# Fitting a nanobody to an exposed sheet on an Arthrobacter acetyltransferase

The site on this GCN5-related N-acetyltransferase from Arthrobacter poses a mixed chemical problem. Its strands, a loop and nearby helices present aromatic and aliphatic side chains among histidines, glutamines and an arginine. A binder has to cover the greasy surface without leaving those polar groups stranded.

Target sequence: MHVIHNNFGASQFDAYIDGAVAGSLHYQMQGDQLWLLHTAVDETQRGQGLGTGLIRKALADAHRRRLEVLPFCHEVRKHIFAHPVYFNLVPAADRESFRKPVEGQLPVWPSDQRELAEAGPR

Starting nanobody: QVQLQESGGGLVQAGGSLRLSCKASGITFDDTVMTWYRQAPGKERELVALIIPDGFTYTVDSVKGRFTISRDNVQNTVYLEMNNLKPEDTAVYYCNARDFLTKRNYWGQGTQVTVSS

A model of the two together, with the target as the first chain:
């Protein structure tokens, strides 16, 4: 089980394993907008749902705080497209800009963390 | 040691163009968001454009269609192409690097852009 914490001082969500940061979702606040910039997971910790967990936590936090979300990060966009309920967090004026395909490579971790266990008894 | 050096600023007439450069050393673009900011006298520094590690770019509405951010990973340089310049674009332009590995922000010294009416 990993703990995910919003580290406001560093503008990132951190996922911890054994007391150490094993993954991060980096953000920037722009007014009432949460700009989700980059998701990074320690390669040795891949396959544990850290990327999906970070994204879910960030989107849930934005919803709770009534923030708009700009999903710059490719992994966040893929997650939002797979779960359209989150699309309402994206400002209407920006939705088309973020629907365009990303030209770059896929991130180092899977975009779809359908791994069962990550959704276990939670 | 991270160092950022801006260049390409100057005096230009309204409607003109400039290309700013930010040469970065000590960073890897794969782990860094590169951002151009500007600050006019008596105003707060404001974000103009950014490029994230996967190459996705964003420009603010006030310069959309006129400014384009890009990068050259071989030269380790970020550019801001500024077209159809207006007097309100007059400012000191700063390059910023936010390095996700070190969790630090690095700033250049800035380059002056002056657009005469």
């Amino acid at each position: 089980m990993h703990v995910i914490h919003n580290n406001f001082g560093a503008s990132q969500f951190d996922a911890y394993i054994d007391g150490a940061v094993a993954g991060s979702l980096h953000y920037q606040m722009q007014g009432d907008q949460l700009w989700l910039l980059h998701t990074a997971v320690d390669e040795t910790q891949r396959g544990q749902g850290l990327g999906t967990g970070l994204i879910r936590k960030a989107l849930a936090d934005a919803h709770r705080r009534r923030l708009e979300v700009l999903p710059f990060c490719h992994e966040v966009r893929k997650h939002i497209f797979a779960h359209p309920v989150y699309f309402n967090l994206v400002p209407a004026a920006d939705r088309e800009s973020f629907r365009k395909p990303v030209e770059g490579q896929l991130p180092v971790w899977p975009s779809d963390q359908r791994e069962l266990a990550e959704a276990g008894p939670r | 040691q991270v160092q950022l050096q801006e260049s390409g600023g100057g005096l230009v007439q309204a409607g003109g163009s400039l290309r700013l450069s930010c040469k970065a050393s000590g960073i890897t673009f794969d782990d860094t968001v590169m951002t151009w900011y500007r600050q006019a006298p008596g105003k707060e520094r404001e974000l103009v454009a950014l490029i994230i590690p996967d190459g996705f770019t964003y420009t603010v509405d006030s310069v959309k269609g006129r400014f384009t951010i890009s990068r050259d990973n071989v030269q380790n340089t970020v550019y801001l192409e500024m077209n159809n310049l207006k007097p309100e674009d007059t400012a000191v332009y700063y390059c910023n690097a936010r390095d996700f590995l070190t969790k630090r922000n690095y700033w250049g010294q800035g380059t002056q852009v002056t657009v005469s009416s």

Numbering runs sequentially along each chain and follows no antibody scheme. Mutations always refer to the nanobody. All structures and effects described here come from computation, and none has been measured experimentally.

## Trial 1

Together, L50T and I52M in CDR2 and R98K and F100W in CDR3 are expected to reduce affinity. Trp100 adds a backbone hydrogen bond to the target's His26, and Met52 reaches its Leu37. However, Thr50 loses target Trp35, and Lys98 drops arginine's hydrogen bonds to the target backbone at Ala10, Ser11 and Tyr27. These losses may outweigh the additions.

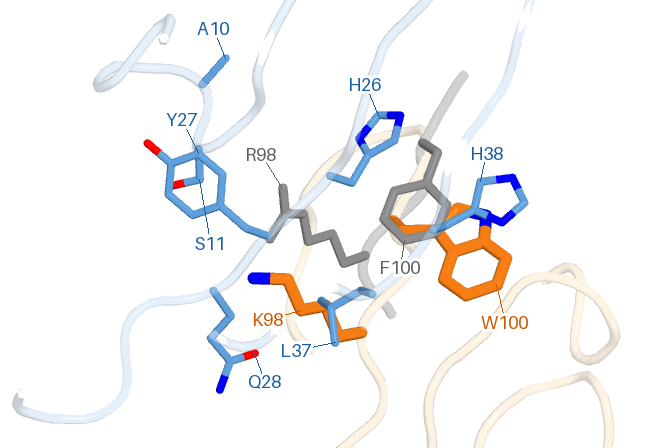
R98K and F100W near Ser11, His26, Tyr27 and His38, with old side chains gray, new ones orange and target residues blue. Each close-up shows one of several predicted models, with close polar atoms joined by dashes; the text follows the consensus of the predictions, so the two can differ.

## Trial 2

With I52S alone, predicted affinity falls. Ile52 rests against Phe72 in the target's loop, whereas the small, polar serine only grazes it, probably leaving the ring less well covered.

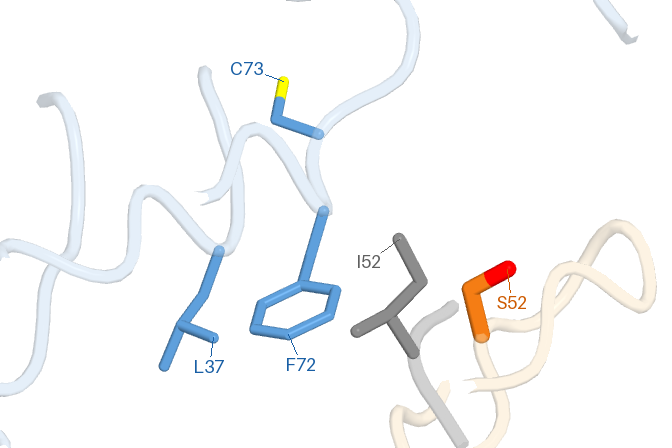
I52S beside target Leu37, Phe72 and Cys73.

## Trial 3

F56L in CDR2 is predicted to diminish binding sharply. Phe56 lies against the target's Phe72, Arg77 and Phe98, where a flat ring suits both aromatic neighbours and a guanidinium group. The leucine variant cannot be placed reliably, suggesting that this design leans on the ring.

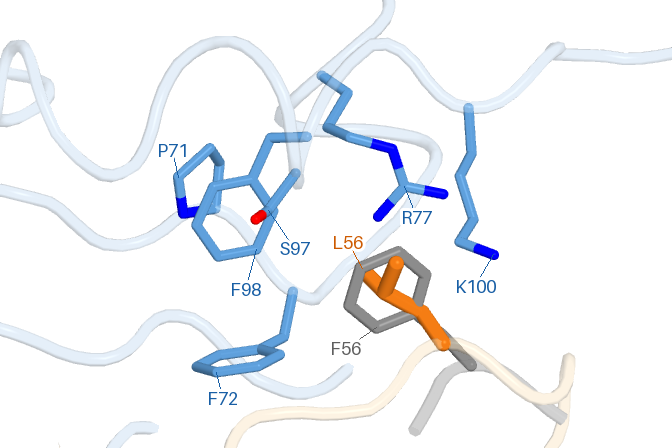
F56L with target Phe72, Arg77 and Phe98.

## Trial 4

Combining D30N and V33A in CDR1 with I52K and D54E in CDR2 gives a large predicted loss. The nanobody docks differently: Lys52 hydrogen-bonds to the target's Gln28, Gln30 and Met29 backbone, and Ala33 meets Trp35 where valine met Leu37. Asn30 and Glu54 find no lasting partner. The new polar bonds apparently cannot replace the original hydrophobic fit.

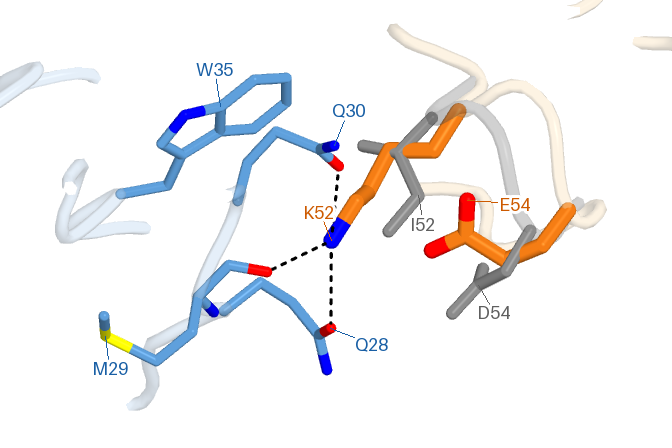
I52K and D54E with target Gln28, Met29, Gln30 and Trp35, the old binder laid onto the new pose.

## Trial 5

R104E in CDR3 is expected to reduce affinity. Neither side chain keeps hold of the target, so the contacts do not explain this charge reversal's effect.

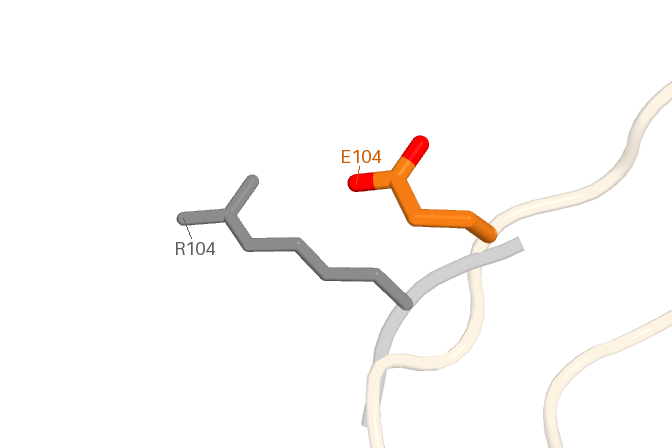
R104E, with no target residue close enough to draw.

## Trial 6

Predicted affinity falls steeply with V33L, I52S, R98Q and K103G, and no dependable complex emerges. The original residues touched the target's Leu37, Phe72, backbone around Ser11, and Gln12, respectively. Disturbing so many supports at once may be too much.

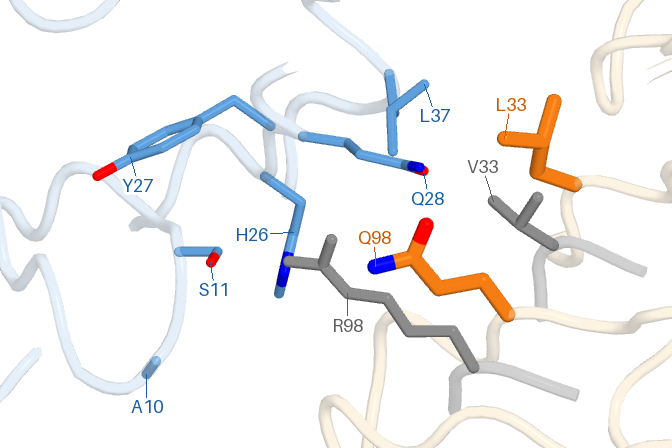
R98Q and V33L near target Ser11, Tyr27 and Leu37.

## Trial 7

L50V, P53N, F56K and R98K together are predicted to diminish binding greatly. The binding mode becomes uncertain. Shortening Leu50, which spans the target's Trp35 and Phe72, and putting lysine beside its Arg77 are plausible liabilities, though neither is isolated.

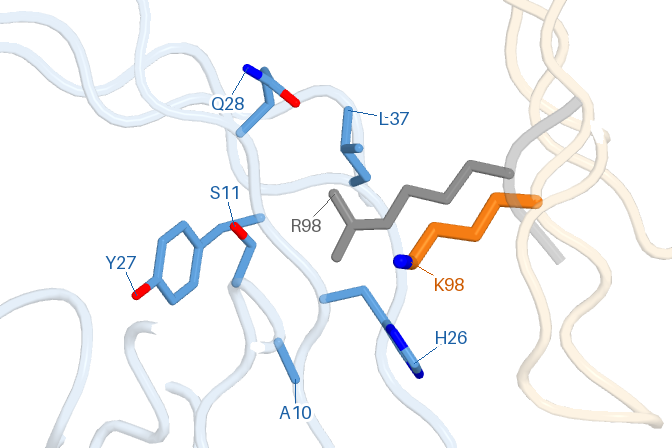
R98K near target Ala10, Ser11 and Tyr27.

## Trial 8

The set D30S, V33F, I52S and F56Y brings a predicted loss. Phe33 bridges the target's Leu37 and Phe72, and Tyr56 adds its Ser97, but Ser52 hardly reaches Phe72. The pose also shifts, and the nanobody's Arg98 loses its bonds to target Ser11 and Tyr27, which may offset the extra packing. The starting nanobody remains the best design so far.

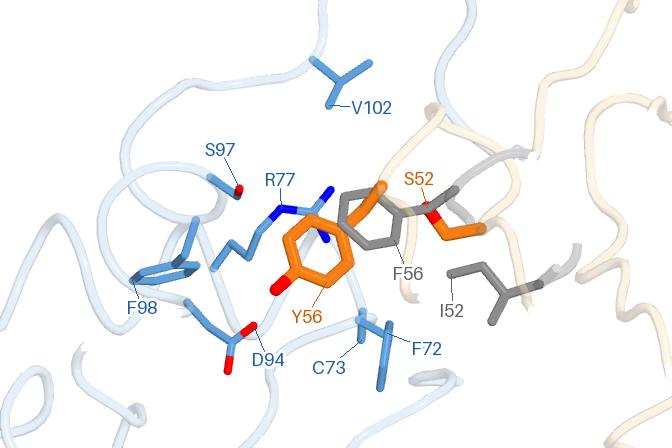
F56Y and I52S with target Phe72, Arg77, Ser97 and Phe98.

## Trial 9

Y58W in CDR2 is expected to enhance affinity. Tyrosine touched the target's Trp35 and Phe72, and the broader indole keeps both while adding Leu70, Asp94, Ser97 and Phe98. In this setting, the wider coverage seems to outweigh the nanobody's Asp61 approaching the like-charged target Asp94. This becomes the best design so far.

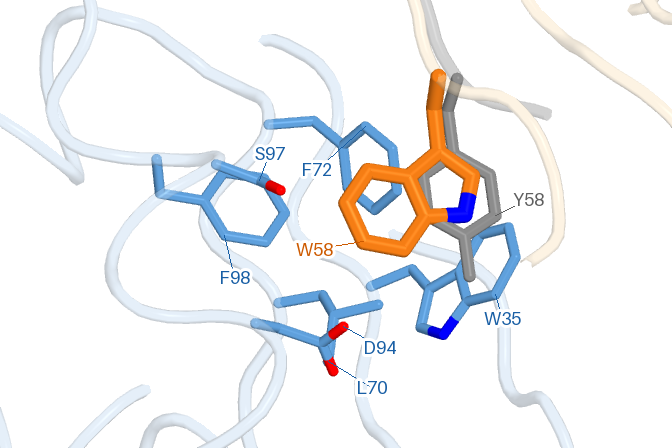
Y58W among target Trp35, Leu70, Phe72, Asp94, Ser97 and Phe98.

## Trial 10

Adding V33I, L50W, D54N and R98M produces a large predicted loss, with no trustworthy pose. Methionine cannot reproduce Arg98's hydrogen bonds, tryptophan may crowd Leu50's place, and Asp54's bond to the target's His74 backbone is put at risk. Their individual effects cannot be separated.

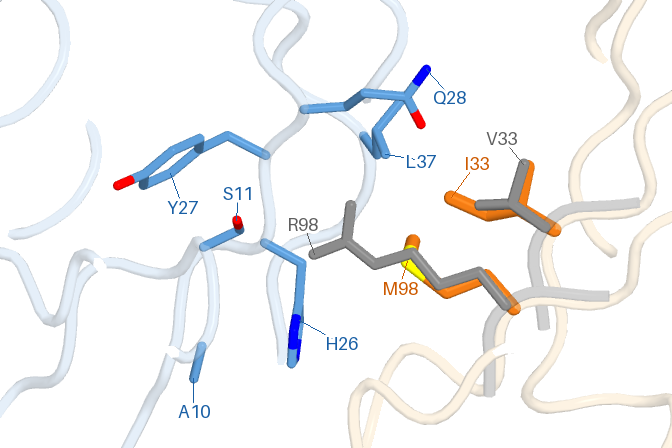
R98M and V33I near target Ser11, Tyr27 and Leu37, the variant laid onto the earlier design's pose.

## Trial 11

F56L, now alongside Trp58, is predicted to diminish binding substantially. Leucine retains the target's Phe72 and Phe98 but misses Arg77. The nanobody's Asp54 trades its His74 bond for a salt bridge to that arginine, while Trp58 loses target Asp94 and Ser97. With these neighbours, leucine seems to fill the space poorly.

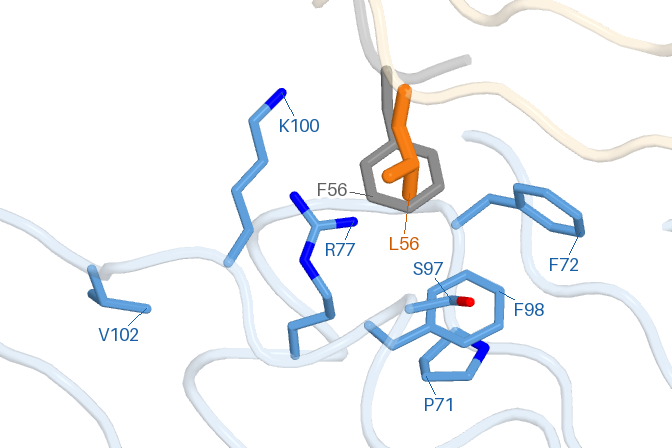
F56L with target Phe72, Arg77 and Phe98.

## Trial 12

F56D causes a large predicted loss and leaves the docking unresolved. Aspartate might in principle pair with the target's Arg77, but a short, charged side chain is probably ill suited to lying against its Phe72 and Phe98.

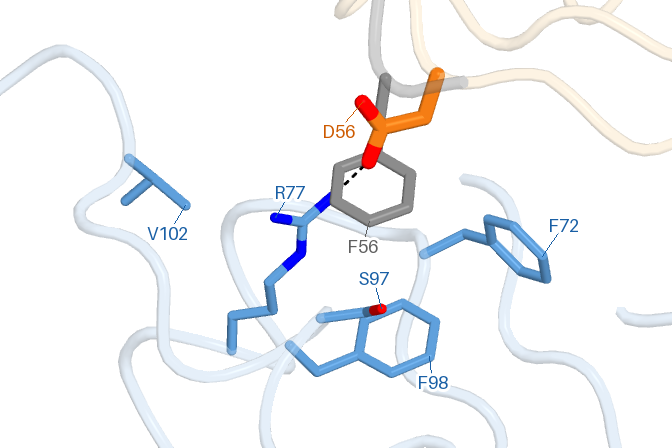
F56D near target Phe72, Arg77 and Phe98.

## Trial 13

With D30Q, P53N, R98L and F100L, predicted affinity drops markedly and the pose shifts. Leu98 cannot make arginine's hydrogen bonds, and Asn53 only brushes the target's His38. Where Phe100 covered target His26, Leu37 and His38, leucine keeps just the last. The hold on these strands appears to loosen broadly.

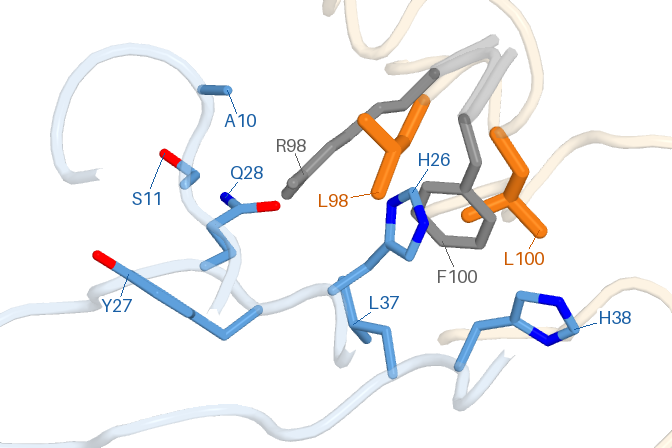
R98L and F100L near target Ser11, His26, Tyr27, Leu37 and His38.

## Trial 14

V33F, I52S, D54E and F56L together are predicted to boost binding, and all four carry forward. Phe33 covers the target's Leu37 and Phe72, perhaps compensating for the small Ser52. The longer Glu54 lies against target His74 and forms a salt bridge with Arg77, while Leu56 reaches Phe72, Arg77 and Phe98. The nanobody's Trp58 leaves target Phe72 and Asp94 and picks up Gln30.

I52S and F56L were each predicted losses alone, so their effects appear to depend on their neighbours. No single mutation can take the credit.

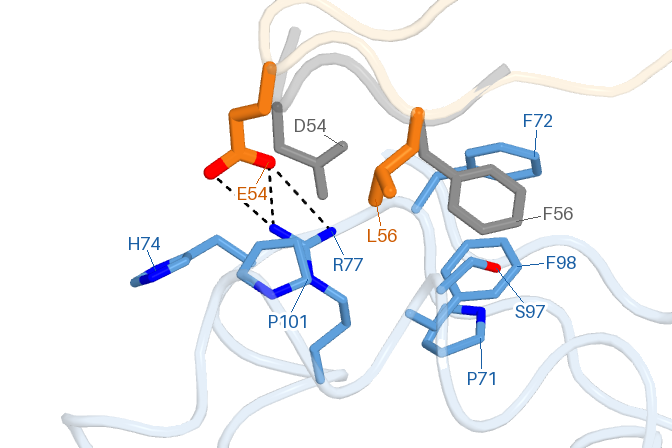
F56L and D54E with target Phe72, His74, Arg77 and Phe98, the old binder laid onto the new pose.

## Trial 15

The reversion W58Y is expected to reduce affinity considerably. Tyrosine keeps the target's Trp35 and exchanges Gln30 for Leu70 and Phe72. Those look like reasonable partners, so the contacts leave the size of the loss unexplained.

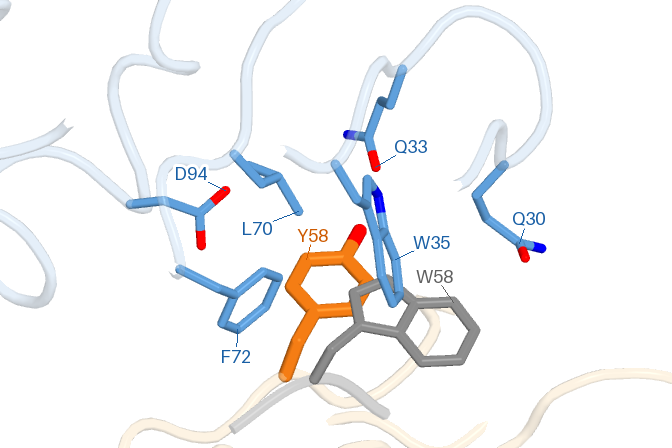
W58Y with target Gln30, Trp35, Leu70 and Phe72.

## Trial 16

F33Y leaves predicted affinity essentially unchanged and is not kept. The ring still covers the target's Leu37 and Phe72, and a hydrogen bond to the Leu37 backbone appears. That bond may only repay the cost of taking a hydroxyl out of water.

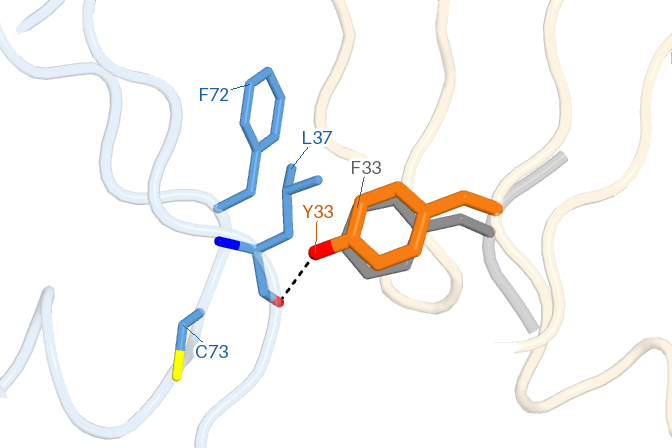
F33Y beside target Leu37, Phe72 and Cys73.

## Trial 17

W58G gives a predicted gain and becomes the best design so far. Tryptophan lay against the target's Gln30 and Trp35, while glycine makes only glancing contact with Trp35, Leu70 and Phe72. The framework's Leu47, however, now reaches target Gln28. Removing the ring may let the nanobody settle differently, although size alone cannot explain this position, since tyrosine fared worse than either.

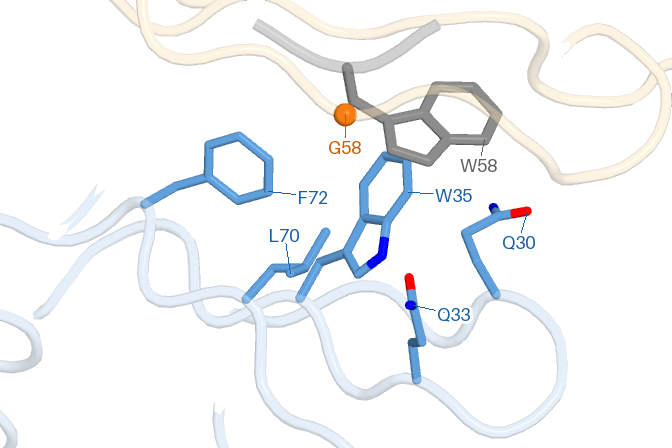
W58G with target Gln30, Trp35, Leu70 and Phe72.

## Trial 18

L101A in CDR3 has no appreciable predicted effect and is not kept. Neither residue engages the target consistently, so trimming the side chain presumably costs little.

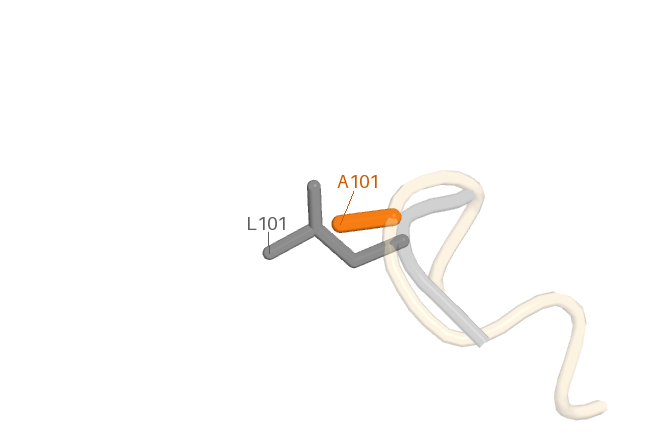
L101A, with no target residue near enough to draw.

## What this target wants from a binder

The best design overall comes from trial 17 and carries V33F, I52S, D54E, F56L and Y58G relative to the start. Its interface is confidently modelled, and its predicted binding is far better than the starting nanobody's.

Final nanobody: QVQLQESGGGLVQAGGSLRLSCKASGITFDDTFMTWYRQAPGKERELVALISPEGLTGTVDSVKGRFTISRDNVQNTVYLEMNNLKPEDTAVYYCNARDFLTKRNYWGQGTQVTVSS

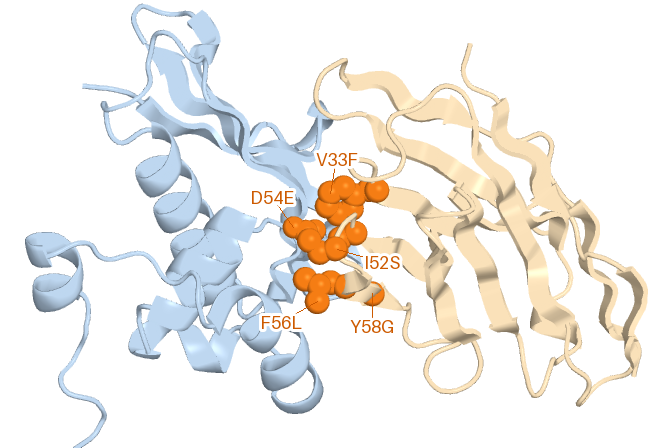
The final complex, with the target pale blue, the binder pale orange and side chains that differ from the start as orange spheres.

The predictions favor hydrophobic coverage centred on the target's Phe72, which the nanobody's Phe33, Leu50 and Leu56 all touch. Position 33 takes either phenylalanine or tyrosine over target Leu37. Leu47 and Leu50 cover target Trp35, and Phe100 spreads across His26, Leu37 and His38. At the edge, Glu54 supplies an acid for target Arg77.

The CDR2 choices are conditional. Position 56 suits a hydrophobe reaching the target's Phe72, Arg77 and Phe98, but leucine there and serine at 52 are favored only in the combination with Phe33 and Glu54. In that setting, position 58 does best as glycine, although tryptophan beats tyrosine in both backgrounds tried.

The predictions argue against a charge at nanobody position 56 and against glutamate at 104. Replacing Leu50 or Arg98 also warrants caution: every such variant lost predicted affinity, though always alongside other mutations. Extra contacts or hydrogen bonds do not by themselves ensure a predicted gain, so each side chain is best judged together with its neighbours.